# Tuning a nanobody against a tail assembly chaperone

The target was a tail assembly chaperone from Micrococcales: MPNIPAGAKTPQDHKPEAFKPKVEKVDIELPDGTDDNGDPQTRTVPGRRVTMPVTVGGTIDVEVPDEALDDFEVLDDIRAVQDDNDASRLPSLLRRLVGDQYRDVLKALKGPNGRVTTEAGSTFVMDLFAALSPNS

The starting binder was a 118-residue nanobody: QVQLQESGGGLVQPGGSLRLSCAASGFNLRYNWISWVRQAPGEGREWVSSINAGSGGTYYADSVKGRFTIARDNVKNTLYLLMDSLKSDDTAVYYCARSFFPGGYDSWGQGTQVTVSS

The modelled site centered on two largely helical stretches of the target. The binder's CDR1 and CDR3 loops met the one around Ile78 to Ala87, while CDR2 met the other at Met126 and Asp127. The target's N-terminal segment ran alongside CDR2 and the framework. Numbering is sequential along each chain and follows no antibody scheme.

Every structure and binding effect described here was predicted by computation, and none was measured. At each step a script mutated the best design so far, called the template.

1. The first step paired p.Ala53Pro with p.Gly57Tyr in CDR2. Ala53 had rested on the target's Met126, and Gly57 had only grazed its Phe19. The pair was predicted to stabilize the complex and became the template. The binder's Pro53 reached target Ala130 as well, while Tyr57 lay along Phe19, Lys20 and Pro21 and hydrogen-bonded to the Phe19 backbone. The ring plausibly filled unused space, although neither mutation was tested alone.

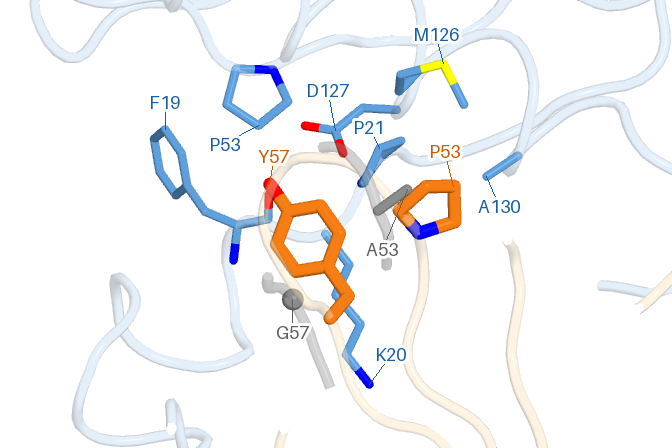
The mutations p.Ala53Pro and p.Gly57Tyr, old side chains gray and new ones orange, with target residues including Phe19, Lys20, Pro21, Met126 and Ala130 in blue. Each close-up shows one of several predicted models, with close polar atoms joined by dashes; the text goes by what most predictions agree on, which may be fewer bonds.

2. Next, p.Gly54Leu replaced a CDR2 glycine that brushed target Thr123, Met126 and Asp127. The calculation disfavored it. Leucine settled against the target's Ser122 and Met126, but the binder's Asn28 and Arg30 lost polar contacts, suggesting that the added bulk disturbed neighboring CDR1.

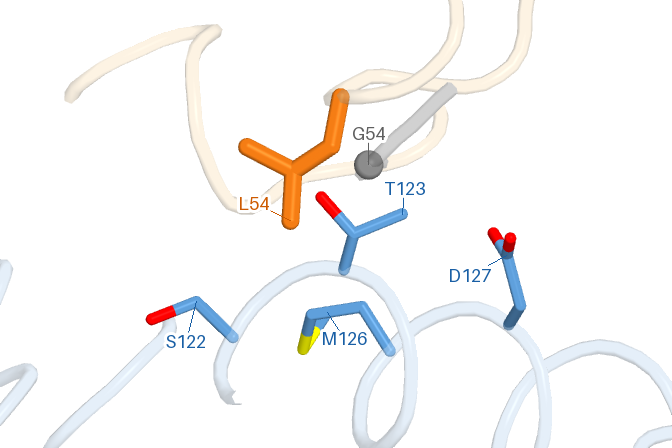
The mutation p.Gly54Leu beside target Ser122, Thr123, Met126 and Asp127.

3. With p.Pro53Tyr, an aromatic ring replaced the proline lying on target Met126 and Ala130. This variant was predicted to bind more weakly. Tyrosine also reached Phe129, but hydrogen bonds to the target's Gln82, Thr123 and Asp127 were lost. The ring may have been too large for this spot.

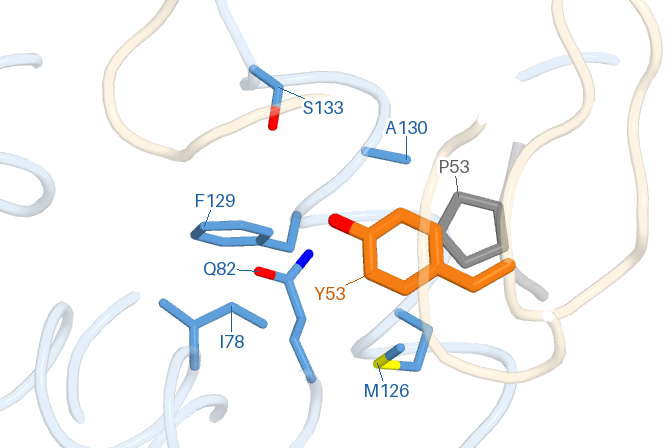
The mutation p.Pro53Tyr with target residues including Met126, Phe129 and Ala130.

4. This step combined p.Ser55Asp and p.Phe101Arg. Ser55 in CDR2 had hydrogen-bonded to target His14 and Asp127, and Phe101 in CDR3 had nestled among Leu69, Leu75, Ile78 and Phe129. The pair was strongly disfavored by the calculation, and no reliable binding geometry emerged. An acid beside Asp127 or a charge in the hydrophobic patch could each have been responsible.

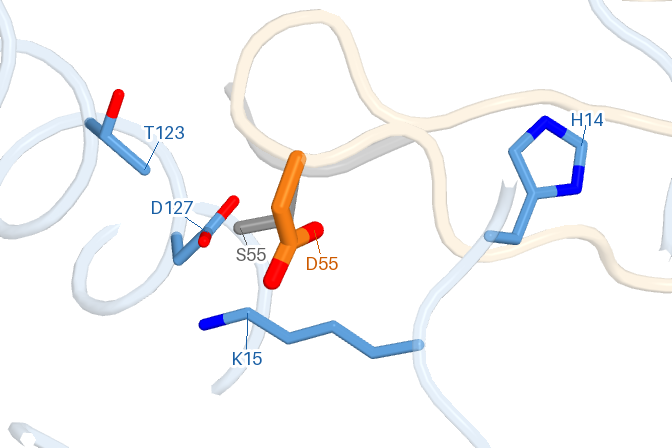
The mutation p.Ser55Asp near target His14, Lys15, Thr123 and Asp127.

5. The mutation p.Tyr57Arg exchanged the ring covering target Phe19, Lys20 and Pro21 for a flexible, charged chain. It was predicted to destabilize the complex greatly. Arginine touched the target's His14 and formed a salt bridge with Asp127, apparently a poor trade for the ring's packing and hydrogen bond.

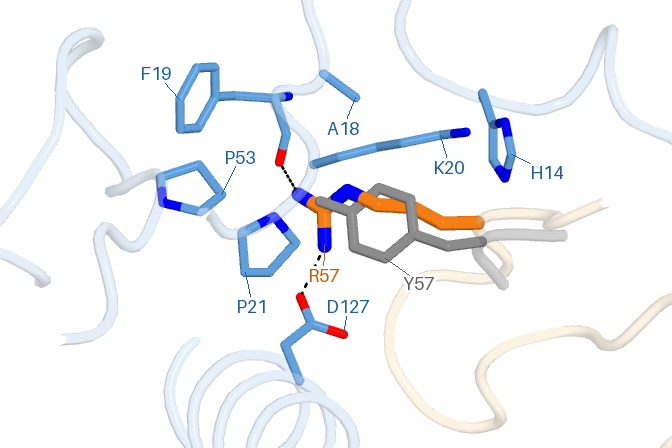
The mutation p.Tyr57Arg with target residues including His14, Phe19, Lys20, Pro21 and Asp127.

6. In CDR1, p.Asn32Asp altered a residue that leaned on target Gln82 and hydrogen-bonded to it. Weaker binding was predicted. Aspartate stayed in contact without that bond, and the binder's Arg98 lost its bond to the Gln82 backbone, though Tyr31 gained one to Gln82. Asparagine's ability to donate a hydrogen bond probably mattered.

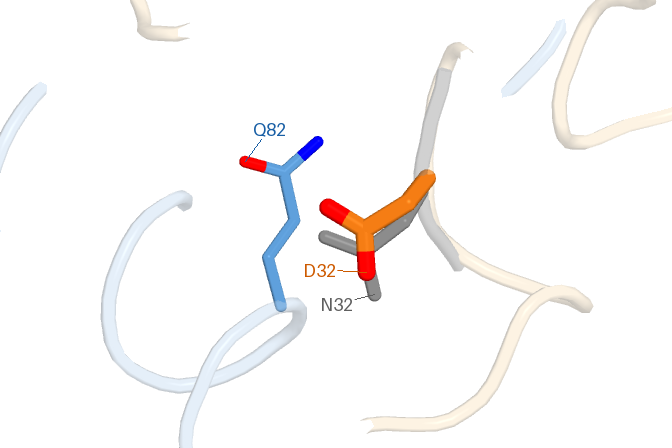
The mutation p.Asn32Asp next to target Gln82.

7. Here p.Ile34Met accompanied p.Tyr57Arg. Ile34 in CDR1 had no consistent target contact, whereas Tyr57 covered target Phe19 to Pro21. The calculation disfavored the combination. The binder shifted, and neither new residue held a steady contact. Losing the ring was the likely cost, but the contacts did not explain why the penalty was smaller than in step 5.

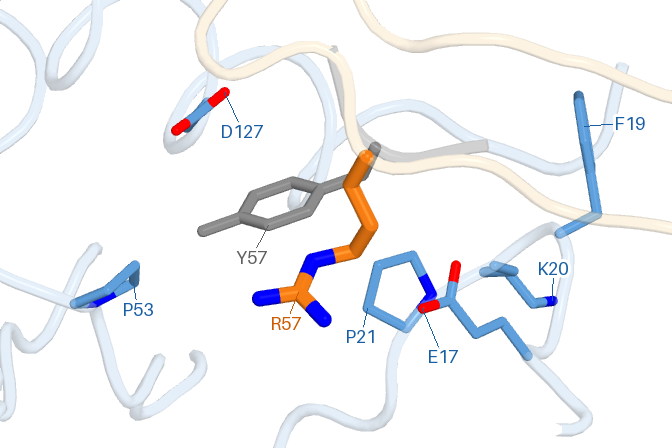
The mutation p.Tyr57Arg with target residues including Glu17, Phe19, Lys20 and Pro21.

8. Two glycines changed through p.Gly54Ser and p.Gly103Ala. The first had skimmed target Thr123, Met126 and Asp127, and the second, in CDR3, had skimmed Asn135. The variant was predicted to bind much more weakly and could not be placed with confidence. Either loop may have needed glycine's small size or backbone freedom.

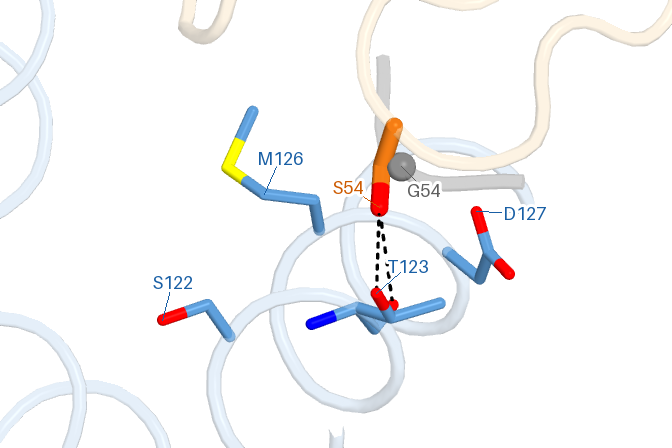
The mutation p.Gly54Ser near target Ser122, Thr123, Met126 and Asp127.

9. Through p.Tyr57Asp, a short acid replaced the ring on target Phe19, Lys20 and Pro21. A large destabilization was predicted. Aspartate hardly reached Phe19, the binder moved, and its Trp33 and Pro53 came away from target Ser136 and Ala130, respectively. The side chain was probably too small and polar to cover this surface.

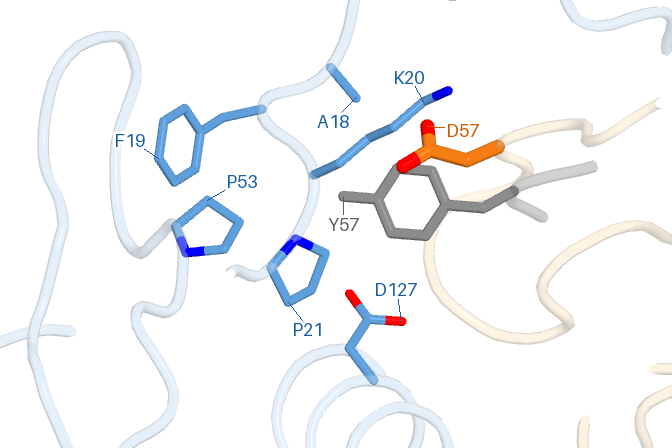
The mutation p.Tyr57Asp with target residues including Ala18, Phe19, Lys20 and Pro21.

10. This step joined p.Tyr31Phe to p.Tyr57Glu. Tyr31 in CDR1 had sat against target Val81, Asn85 and Met126, and Tyr57 against Phe19 to Pro21. The calculation strongly disfavored the pair and gave no dependable pose. Earlier results at position 57 made glutamate a suspect, but this step could not separate the two mutations.

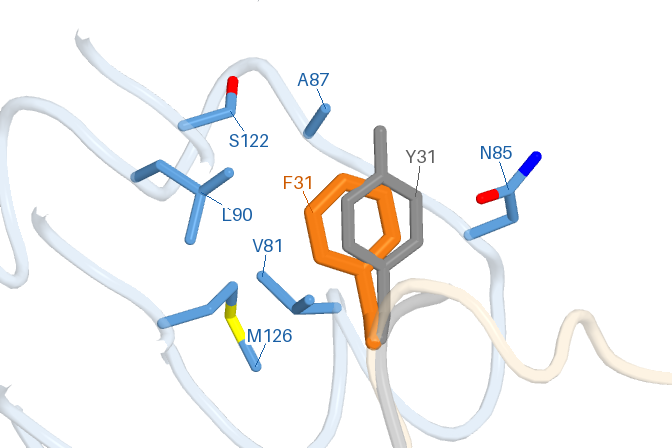
The mutation p.Tyr31Phe, with the variant laid onto the template's pose, near target residues including Val81, Asn85 and Met126.

11. On its own, p.Gly54Gln put a long polar side chain where glycine lightly touched target Thr123, Met126 and Asp127. Far weaker binding was predicted, with no trustworthy pose. Together with the leucine and serine variants, this suggested that the turn had little tolerance for a side chain.

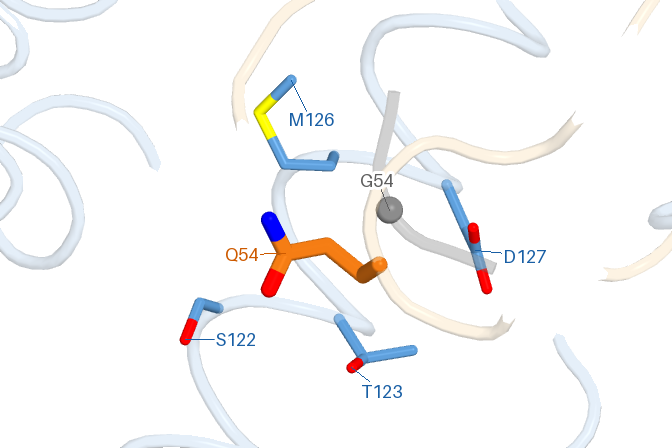
The mutation p.Gly54Gln beside target Ser122, Thr123, Met126 and Asp127.

12. The mutations p.Tyr57Leu and p.Asp106Ser came together. Tyr57 had spanned target Phe19 to Pro21, and Asp106 in CDR3 had formed a salt bridge with Arg79 while lying near the like-charged Asp83. They were predicted to destabilize the complex. In a shifted pose, leucine met only Lys20 and serine had no lasting partner. Reduced packing, the missing salt bridge or both could account for the result.

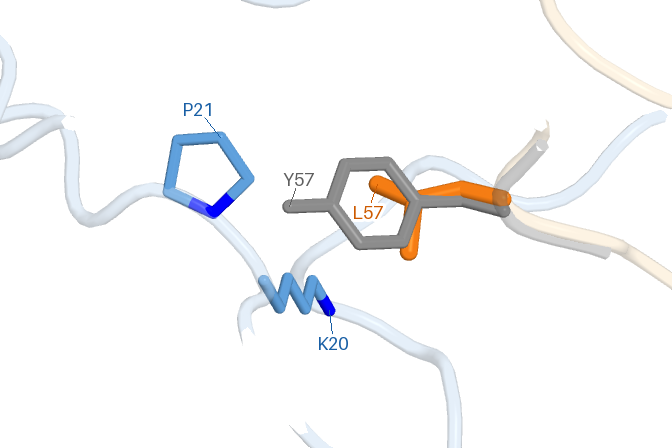
The mutation p.Tyr57Leu, with the old binder laid onto the new pose, beside target Lys20 and Pro21.

13. Next came p.Tyr31Gln with p.Gly104Leu. Tyr31 had contacted target Val81, Asn85 and Met126, and the backbone of Gly104 in CDR3 had hydrogen-bonded to Asn135. The pair was heavily disfavored by the calculation, which left the binder's placement uncertain. Removing the ring or crowding CDR3 were both possible causes.

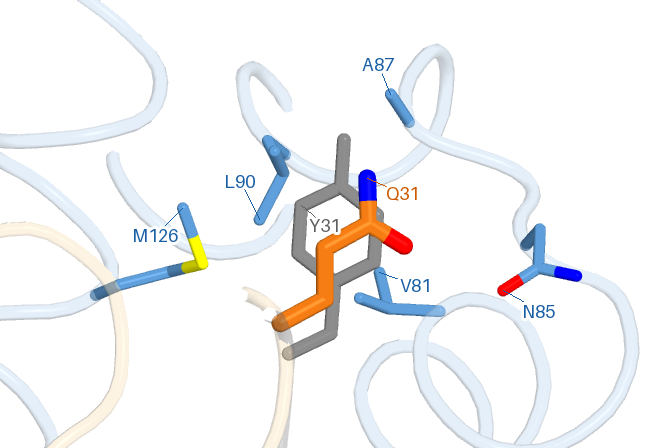
The mutation p.Tyr31Gln among target Val81, Asn85, Ala87, Leu90 and Met126.

14. Another pair, p.Ser55Pro and p.Asp106Thr, changed the serine bonded to target His14 and Asp127 and the aspartate paired with Arg79. The variant was predicted to bind far more weakly, and no convincing pose was found. Proline has neither a backbone NH nor a hydroxyl, and threonine has no charge, so polar contacts may have failed at either site.

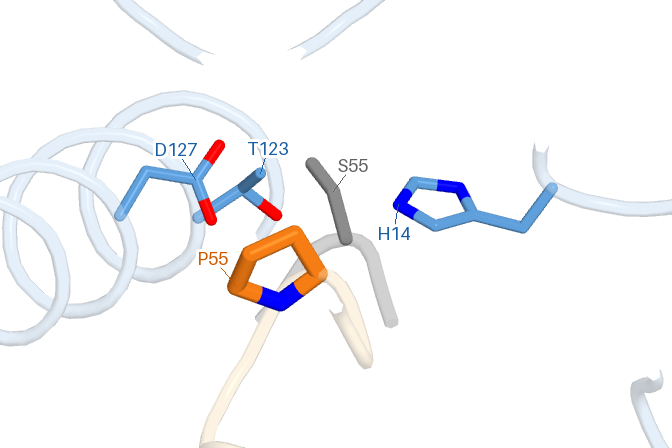
The mutation p.Ser55Pro near target His14, Thr123 and Asp127.

15. Made alone, p.Tyr31Phe removed the hydroxyl from the ring touching target Val81, Asn85 and Met126. It was favored by the calculation and joined the template. Phenylalanine contacted Val81, Ala87, Leu90 and Met126, a nonpolar group that probably suited a plain ring, even though CDR2 lost hydrogen bonds to His14 and Asp127. This pointed to glutamate as the problem in step 10.

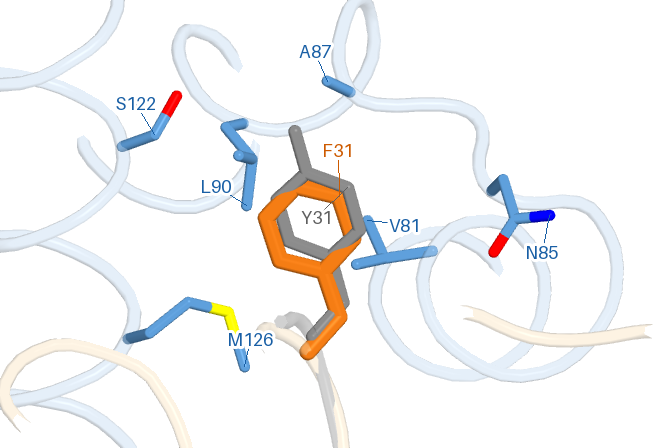
The mutation p.Tyr31Phe with target residues including Val81, Ala87, Leu90 and Met126.

16. In CDR1, p.Arg30Phe replaced an arginine that formed a salt bridge with target Glu119 and hydrogen-bonded to its backbone and to Thr123. The mutation was predicted to stabilize the complex and was kept. Phe30 rested on Thr123, while the binder's Phe31 traded Ala87 and Leu90 for Asn85. Exposed polar bonds can be worth little in competition with water, but the contacts alone did not explain the gain.

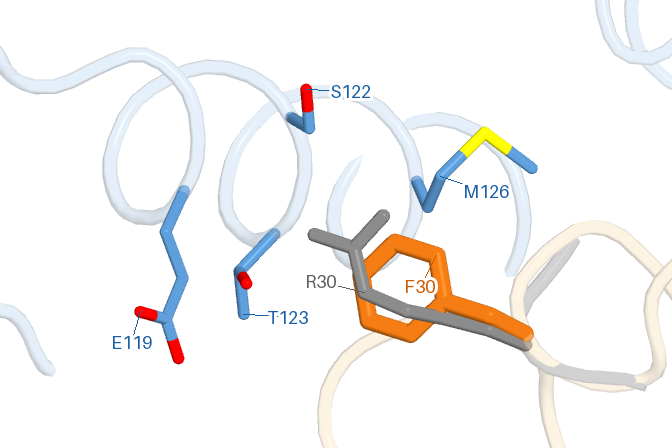
The mutation p.Arg30Phe beside target Glu119, Ser122, Thr123 and Met126.

The best design carried p.Arg30Phe, p.Tyr31Phe, p.Ala53Pro and p.Gly57Tyr, and was predicted to bind far more tightly than the start, with a confidently modelled interface.

Its sequence was: QVQLQESGGGLVQPGGSLRLSCAASGFNLFFNWISWVRQAPGEGREWVSSINPGSGYTYYADSVKGRFTIARDNVKNTLYLLMDSLKSDDTAVYYCARSFFPGGYDSWGQGTQVTVSS

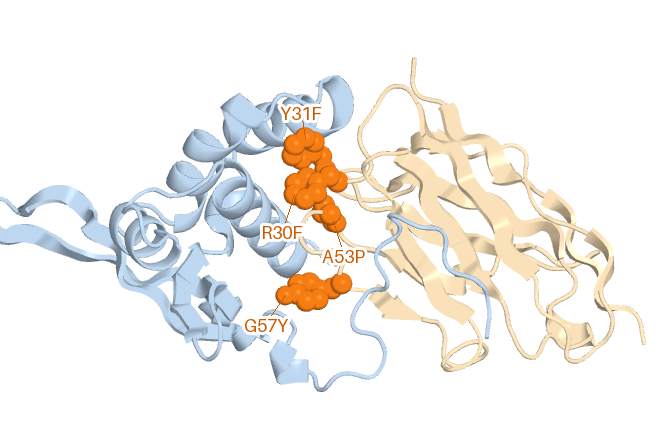
The whole final complex, with the target pale blue, the binder pale orange and the side chains that differ from the start as orange spheres.

Against this target, the predictions favored aromatic packing supported by specific polar contacts. In CDR1, they preferred phenylalanine at position 30, on target Thr123, and at 31, against Val81 and Met126. In CDR2, they favored tyrosine at 57, along target Phe19 to Pro21, with compact proline at 53 and glycine at 54. At 32, a neutral amide suited the target's Gln82 better than an acid.

The best design also kept Ser55 bonded to target Asp127, Phe101 in the patch formed by Leu75, Ile78 and Phe129, and Asp106 paired with Arg79. The case for those three was less direct, since they were changed only in double mutants, as were the CDR3 glycines at 103 and 104. The calculations argued most clearly against a charged residue at binder position 57, a large ring at 53, an added side chain at 54 and an acid at 32.